# Replacements in a nanobody against ribosomal protein bL9

The target was large ribosomal subunit protein bL9 from the Parcubacteria group. All structures and binding outcomes here were computed, and none was measured.

Target sequence: MQVILRKQVEKLGHAGDVKDVSSGYFRNFLFPRGLAHLATAAGLEQAKRMQRDAAYQHAKDQEAFAMFLEALQKEQIVILRKATDEGHLFGSVTEADIVSALAGKGHNLDEKHIHLEAHIKELGTYPVTVIFDDMVTGIISITVERDQSPSQK

Starting nanobody: QVQLQESGGGLVQAGGSLRLSCAASGNLFRLFSYGWYRQAPGKEREFVASITFNGSTNYADSVKGRFTISRDNAKNTVYLQMNSLKPEDTAVYYCAVILSPGARSSPDPRYWGQGTQVTVSS

A model of the two together, with the target as the first chain:
């Protein structure tokens, strides 16, 4: 018989999943514990609508992030650092430093979307990969320049 | 794509107050900056107020001290509190996503809502 899970059930599935189970398992375990209800024709149709709505919303989020990424790609992102005469940084530029620089430009890029293979340790211009998901990715340009300001914070 | 829907407009006497709302669809509300713009009959759409993702605000000179923009990230909503309303504030008010809120480039409003009419009578 087909049932819709209301909660995660170990070795069976997650809330919202449609599973085929024995009538005994449903009646004696799943239903009394509130873990599943019968997948009526109406219930199955509701589950399909929820899945279509979720897919539609995810596609809209992909479009929104792609536009955000396009706006980021138009920015001139410059991070100022103290460096040796040879251009070696005294520290490094990390994902968190890039997030901070973007926030200063008014862009809220979450650190989880930034993919650096290694932290930046020298002056220069670096391609930095930004990933929303498998379908929406891009590269922004980050320039690390010498900070020639007198010591301030 | 972000979808915006304005509400809260109406008819009000001069000196009165209104609060406009702009509801945003999607899970990326916190990603963006937002602005309010207005368009009076026969005039170009003009900037009113903006708010960045982290709460920094900017106002047109004509509304400073009377209007307050705010955002509620939990409700995916941007607000415009309009106090001390004047007949000159009569317009259709539009909400927009602002893609380039920084000082380096001009604001880039996108994803306009349908607008809400505000009418201020003498």
């Amino acid at each position: 018989m087909q049932v819709i899970l209301r909660k995660q059930v170990e070795k069976l599935g997650h809330a919202g999943d449609v599973k085929d189970v024995s009538s005994g398992y449903f009646r004696n375990f799943l239903f009394p514990r509130g873990l599943a209800h019968l997948a009526t024709a109406a219930g199955l149709e509701q589950a399909k609508r929820m899945q279509r709505d979720a897919a539609y919303q995810h596609a809209k989020d992909q479009e929104a992030f792609a536009m955000f990424l396009e706006a980021l790609q138009k920015e001139q992102i410059v991070i100022l650092r103290k460096a040796t005469d040879e251009g070696h940084l005294f520290g490094s530029v990390t994902e968190a430093d890039i997030v901070s620089a973007l926030a200063g430009k008014g862009h809220n890029l979450d650190e989880k979307h930034i993919h650096l293979e290694a932290h930046i340790k020298e002056l220069g211009t670096y391609p930095v990969t930004v990933i929303f998901d498998d379908m929406v990715t891009g590269i922004i340009s980050i320039t690390v320049e010498r900070d020639q300001s007198p010591s301030q914070k | 794509q972000v979808q915006l829907q304005e509400s809260g407009g109406g008819l009000v006497q001069a000196g009165g107050s209104l609060r406009l709302s702009c509801a945003a669809s999607g899970n990326l509300f916190r990603l963006f900056s937002y602005g309010w713009y207005r368009q009076a009959p026969g005039k170009e759409r003009e900037f009113v107020a903006s708010i960045t993702f982290n709460g920094s605000t900017n106002y047109a000179d004509s509304v400073k001290g009377r209007f307050t923009i705010s955002r509620d990230n939990a409700k995916n909503t941007v607000y415009l509190q309009m106090n001390s309303l004047k007949p000159e504030d009569t317009a259709v008010y539009y909400c927009a996503v602002i893609l380039s809120p920084g000082a380096r480039s001009s604001p880039d409003p996108r994803y306009w809502g349908q607008g809400t009419q505000v009418t201020v009578s003498s």

Numbering runs sequentially along each chain, without an antibody scheme.

The binder's CDR1 lay along a target helix. Its N27 hydrogen-bonded to target D61, L28 rested against D61, A64 and F65, and L31 and F32 met F68. Nearby, binder F53 in CDR2 covered target A103 and the loop of G106, H107 and N108. Each step was made on the parent, the best design so far.

## Step 1: L28F + L31I

After L28F + L31I, the binder was predicted to bind far more loosely. No reliable pose emerged. L28 had fitted against target D61, A64 and F65, where a phenyl ring may be too bulky, but the replacement beside target F68 could also have contributed.

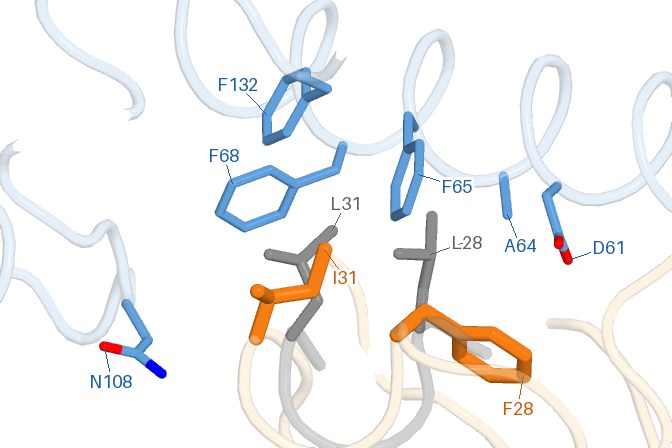
L28F + L31I near target D61, A64, F65 and F68, with old side chains gray, new ones orange and target residues blue. The close-ups each come from a single predicted structure, whose polar contacts are dashed; only those that persist from model to model count as bonds in the text.

## Step 2: N27F + L31I

In comparison to the parent, N27F + L31I showed a large loss of predicted affinity. Its placement was uncertain. Phenylalanine cannot make the side-chain hydrogen bond that asparagine offered target D61, although L31I, common to both steps, remained a suspect.

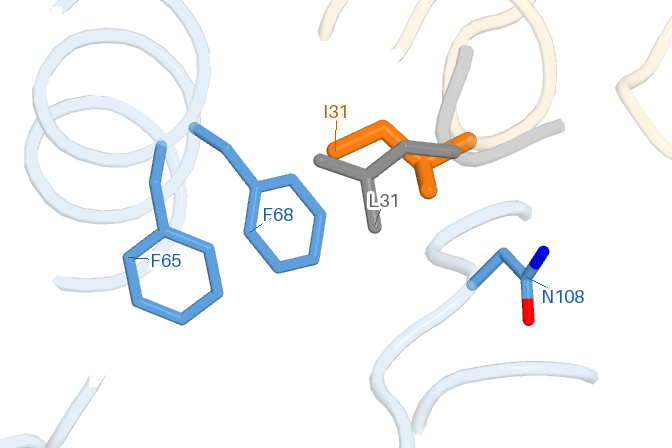
L31I beside target F65, F68 and N108.

## Step 3: R30N + S33I

Once R30N + S33I was introduced, the modelled interaction stayed about as strong. N30 kept the backbone hydrogen bond to target N108, and I33, like serine, only grazed G106. Binder Q3 gained a hydrogen bond to target K60, perhaps offsetting the loss of Q1's bond to E63 and P101's contact with G106.

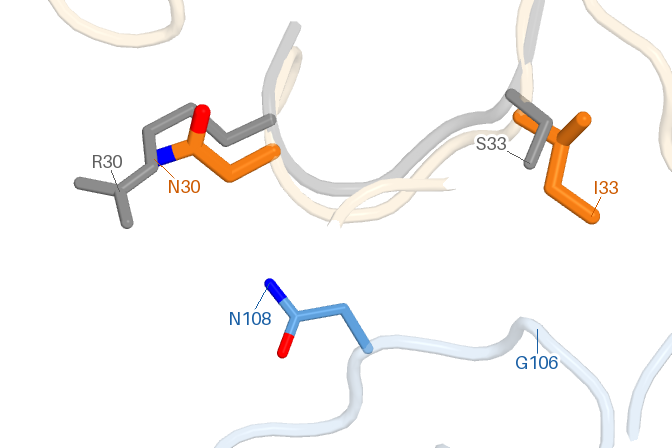
R30N + S33I beside target G106 and N108.

## Step 4: R30S + P109A

With the parent as the baseline, R30S + P109A raised predicted affinity. The backbone bond from position 30 to target N108 survived, so it did not need arginine. Position 109 had no stable target contact before or after, and the contacts left the gain unexplained. This variant became the parent.

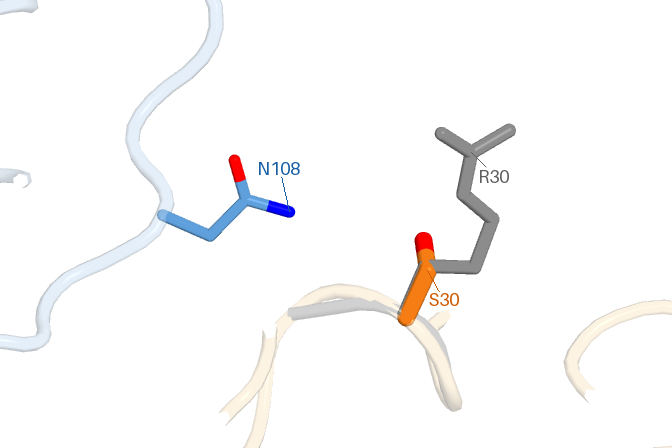
R30S beside target N108.

## Step 5: G26D + L99R

Against the parent, G26D + L99R lost heavily on predicted affinity. No dependable pose was found. Binder L99 had made a nonpolar contact with target M67, which a charged arginine may suit poorly. G26 had skimmed target Q57 and D61, so aspartate there also risked repulsion from D61.

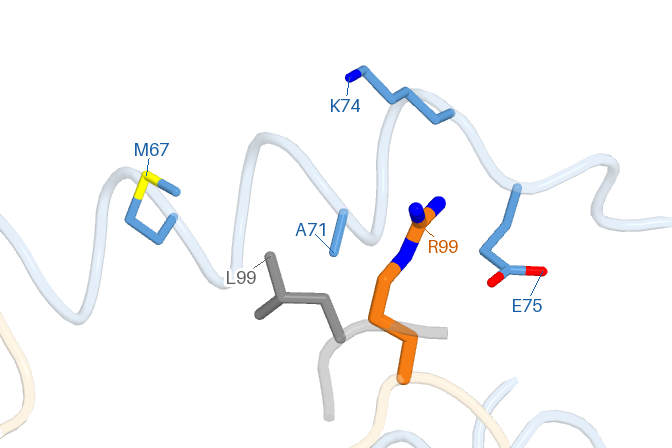
L99R near target M67, A71, K74 and E75.

## Step 6: L28F + L31I

After L28F + L31I, now on the parent carrying S30 and A109, binding was again expected to be far looser. The pose was once more unresolved. The new background evidently did not compensate for altering the leucines that met target F65 and F68.

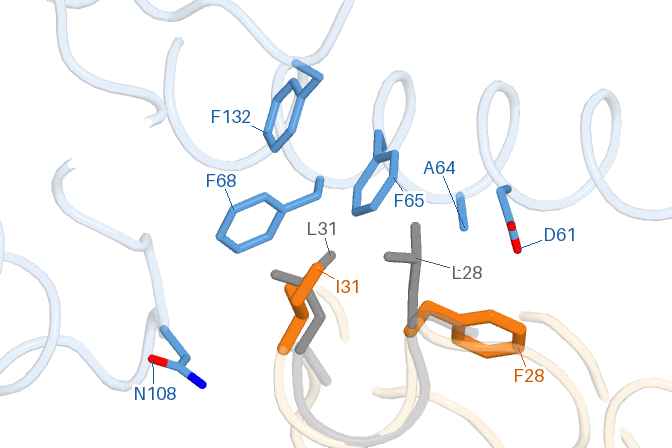
L28F + L31I near target D61, A64, F65 and F68.

## Step 7: L28D + R110H

In comparison to the parent, L28D + R110H showed a steep drop in computed affinity. It had no trustworthy pose. Aspartate would put a negative charge beside target D61 and the nonpolar A64 and F65, a plausible mismatch. R110H simultaneously shortened a side chain that had lain against target M67.

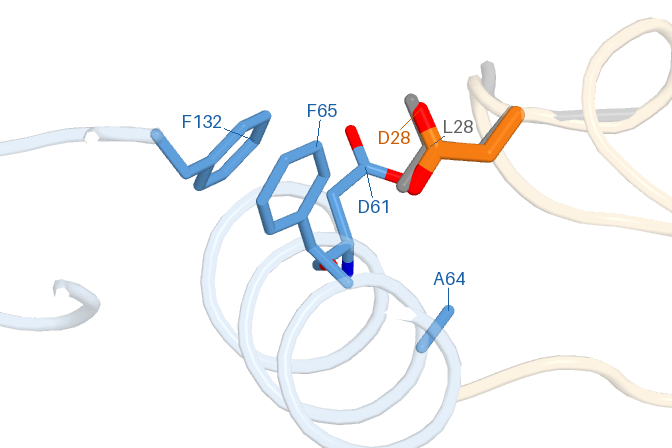
L28D, laid onto the parent's pose, near target D61, A64 and F65.

## Step 8: L31I + S56I

Once L31I + S56I was introduced, the predicted interaction strengthened. I31 kept leucine's contact with target F68, and binder P101 gained one with target H107. Position 56 stayed clear of the target, and neither replacement could be credited alone. Isoleucine could evidently fit at 31, shifting suspicion for the earlier losses toward L28F and N27F. Both replacements were carried forward.

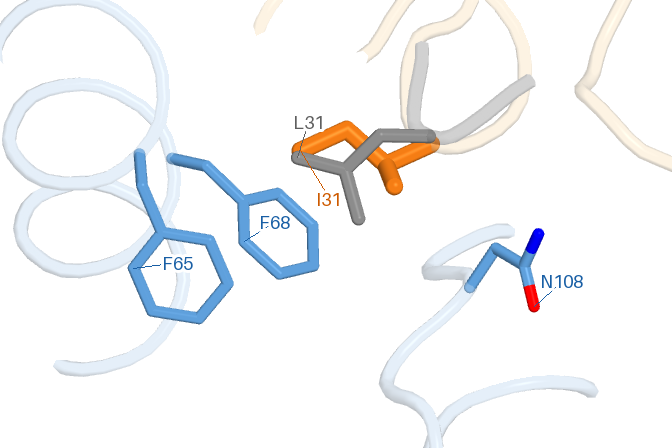
L31I beside target F65, F68 and N108.

## Step 9: S30R + L99P

With the parent as the baseline, S30R + L99P lowered predicted affinity. R30 retained the backbone bond to target N108, P99 still met M67, and binder F32 now reached M67 too. The contacts did not explain the decline. Restoring arginine may have undone part of step 4, or proline may have strained CDR3.

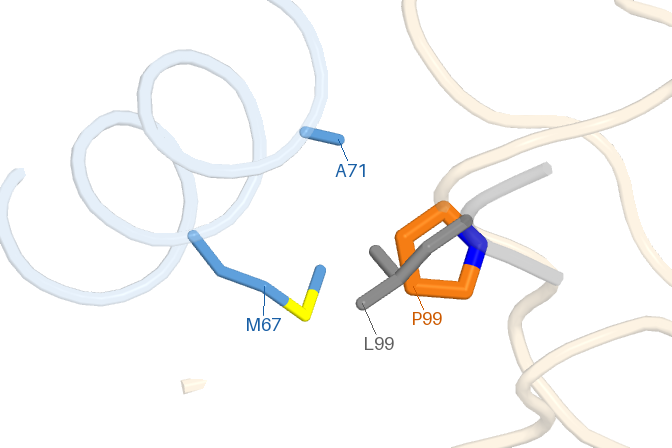
L99P beside target M67 and A71.

## Step 10: L28I + L99R

Against the parent, L28I + L99R lost by a wide margin on modelled affinity. No convincing pose formed. Isoleucine branches closer to the backbone than leucine and may fit target A64 and F65 poorly. However, arginine again replaced the leucine beside target M67, so either could have been responsible.

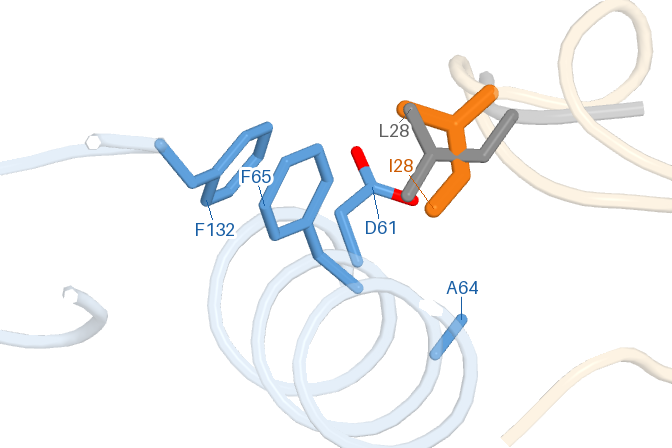
L28I near target D61, A64 and F65.

## Step 11: S33A + P107E

After S33A + P107E, the binder was predicted to bind tighter. A33 gave up serine's marginal contact with target G106, and binder position 107 had no lasting target contact as either residue. The gain may have been indirect, perhaps through loop shape. This variant became the parent.

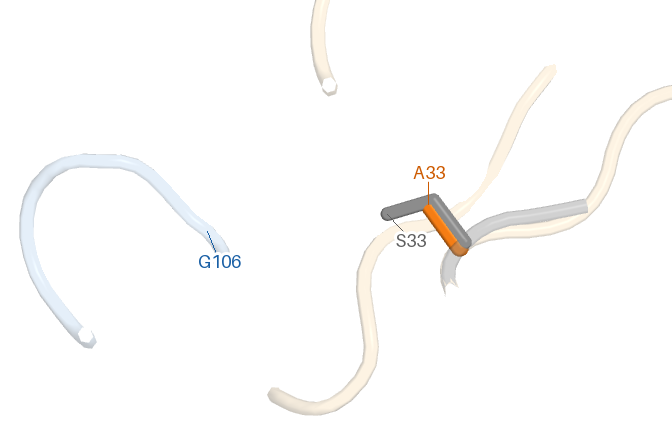
S33A near target G106.

## Step 12: L28V + F32Y

In comparison to the parent, L28V + F32Y showed a large loss of predicted affinity. V28 still met target D61, A64 and F65, while Y32 kept the contacts with A64 and F68 and hydrogen-bonded to the A64 backbone. Binder I31, T52 and N54 also gained contacts with target F65, G106 and A103, respectively. These additions did not account for the result. Valine may have filled its site less well, or burying the tyrosine hydroxyl may have been costly.

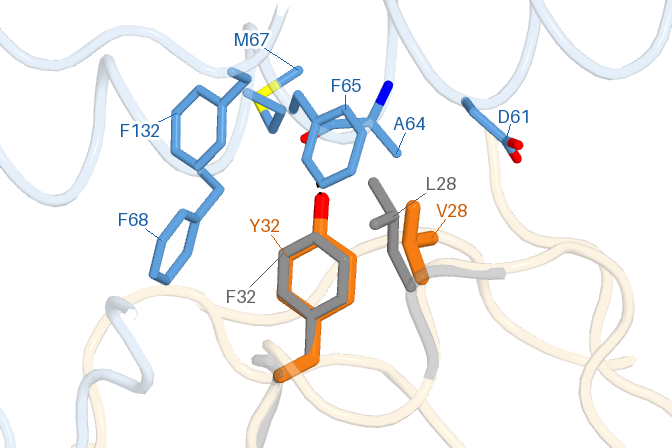
L28V + F32Y near target D61, A64, F65 and F68.

## Step 13: T57A + G102Y

Once T57A + G102Y was introduced, the computed interaction remained about the same. Position 57 stayed off the target. Y102 leaned against target K105 and G106, where glycine had made no consistent contact, but the added surface brought no evident net benefit. The parent was retained.

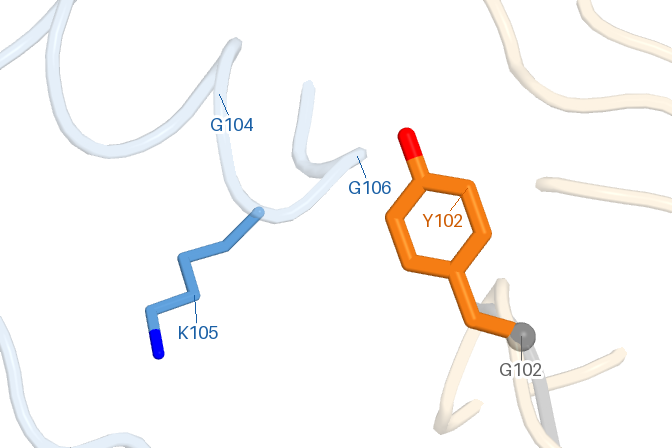
G102Y beside target K105 and G106.

## Step 14: F32L + P101H

With the parent as the baseline, F32L + P101H sharply lowered predicted affinity. The binder could not be placed reliably. Leucine removed the aromatic ring that had met target A64 and F68, and histidine replaced the rigid proline against target G106 and H107. Either might have loosened the fit.

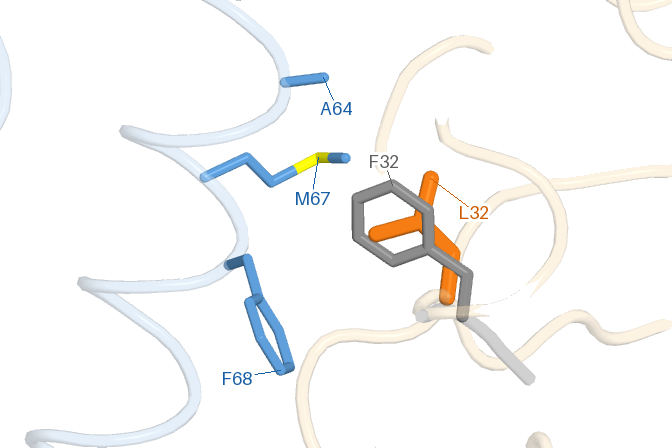
F32L near target A64, M67 and F68.

## Step 15: G26D + R110L

Against the parent, G26D + R110L lost badly on predicted affinity. L110 settled against target M67, which R110 had by then only brushed, and binder I31 and T52 gained contacts with target F65 and G106. However, D26 lost glycine's light touch on target Q57 and D61, and binder N27 lost its backbone bond to D61. Charge repulsion or lost glycine flexibility may have shifted CDR1, consistent with step 5, though G26D was never tested alone.

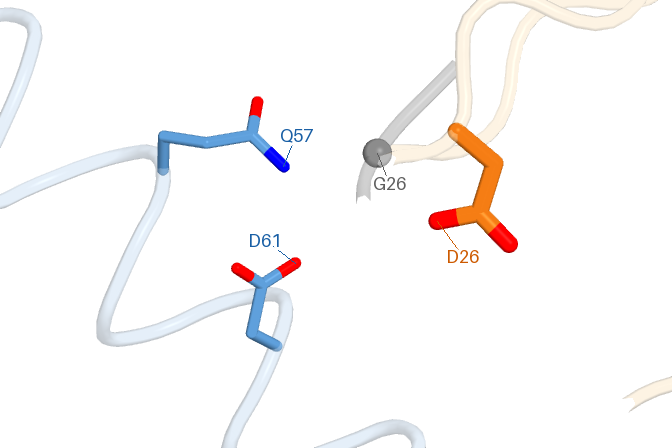
G26D near target Q57 and D61.

## The final design

The best design came from step 11 and carried R30S + L31I + S33A + S56I + P107E + P109A. It had a confidently modelled interface and was predicted to bind far better than the start.

Final nanobody: QVQLQESGGGLVQAGGSLRLSCAASGNLFSIFAYGWYRQAPGKEREFVASITFNGITNYADSVKGRFTISRDNAKNTVYLQMNSLKPEDTAVYYCAVILSPGARSSEDARYWGQGTQVTVSS

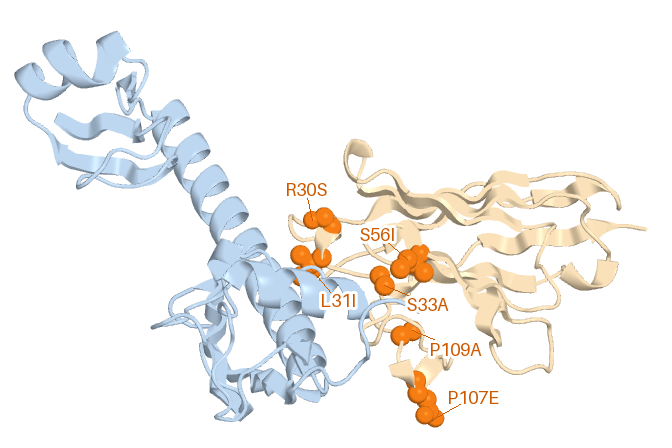
The final complex, with the target pale blue, the binder pale orange and side chains that differ from the start as orange spheres.

## What the target wants

The predictions favored a closely fitted, largely nonpolar CDR1 along the target helix: binder L28 against A64 and F65, I31 against F68, and F32 against A64 and F68. Hydrogen bonds bordered this patch, from binder N27 to target D61 and from the backbones of Q1 and S30 to target K60 and N108. Binder L99 supplied a nonpolar partner for target M67, while F53 and P101 covered the target loop around G106 and H107. Small residues at binder positions 30 and 33 accompanied predicted gains, as did replacements outside the interface.

Because replacements came in pairs, the cautions are inferences. The predictions favored keeping binder N27, L28, F32 and P101, and avoiding aspartate at 26 and arginine or proline at 99. Preserving the existing fit mattered more in these models than adding contacts.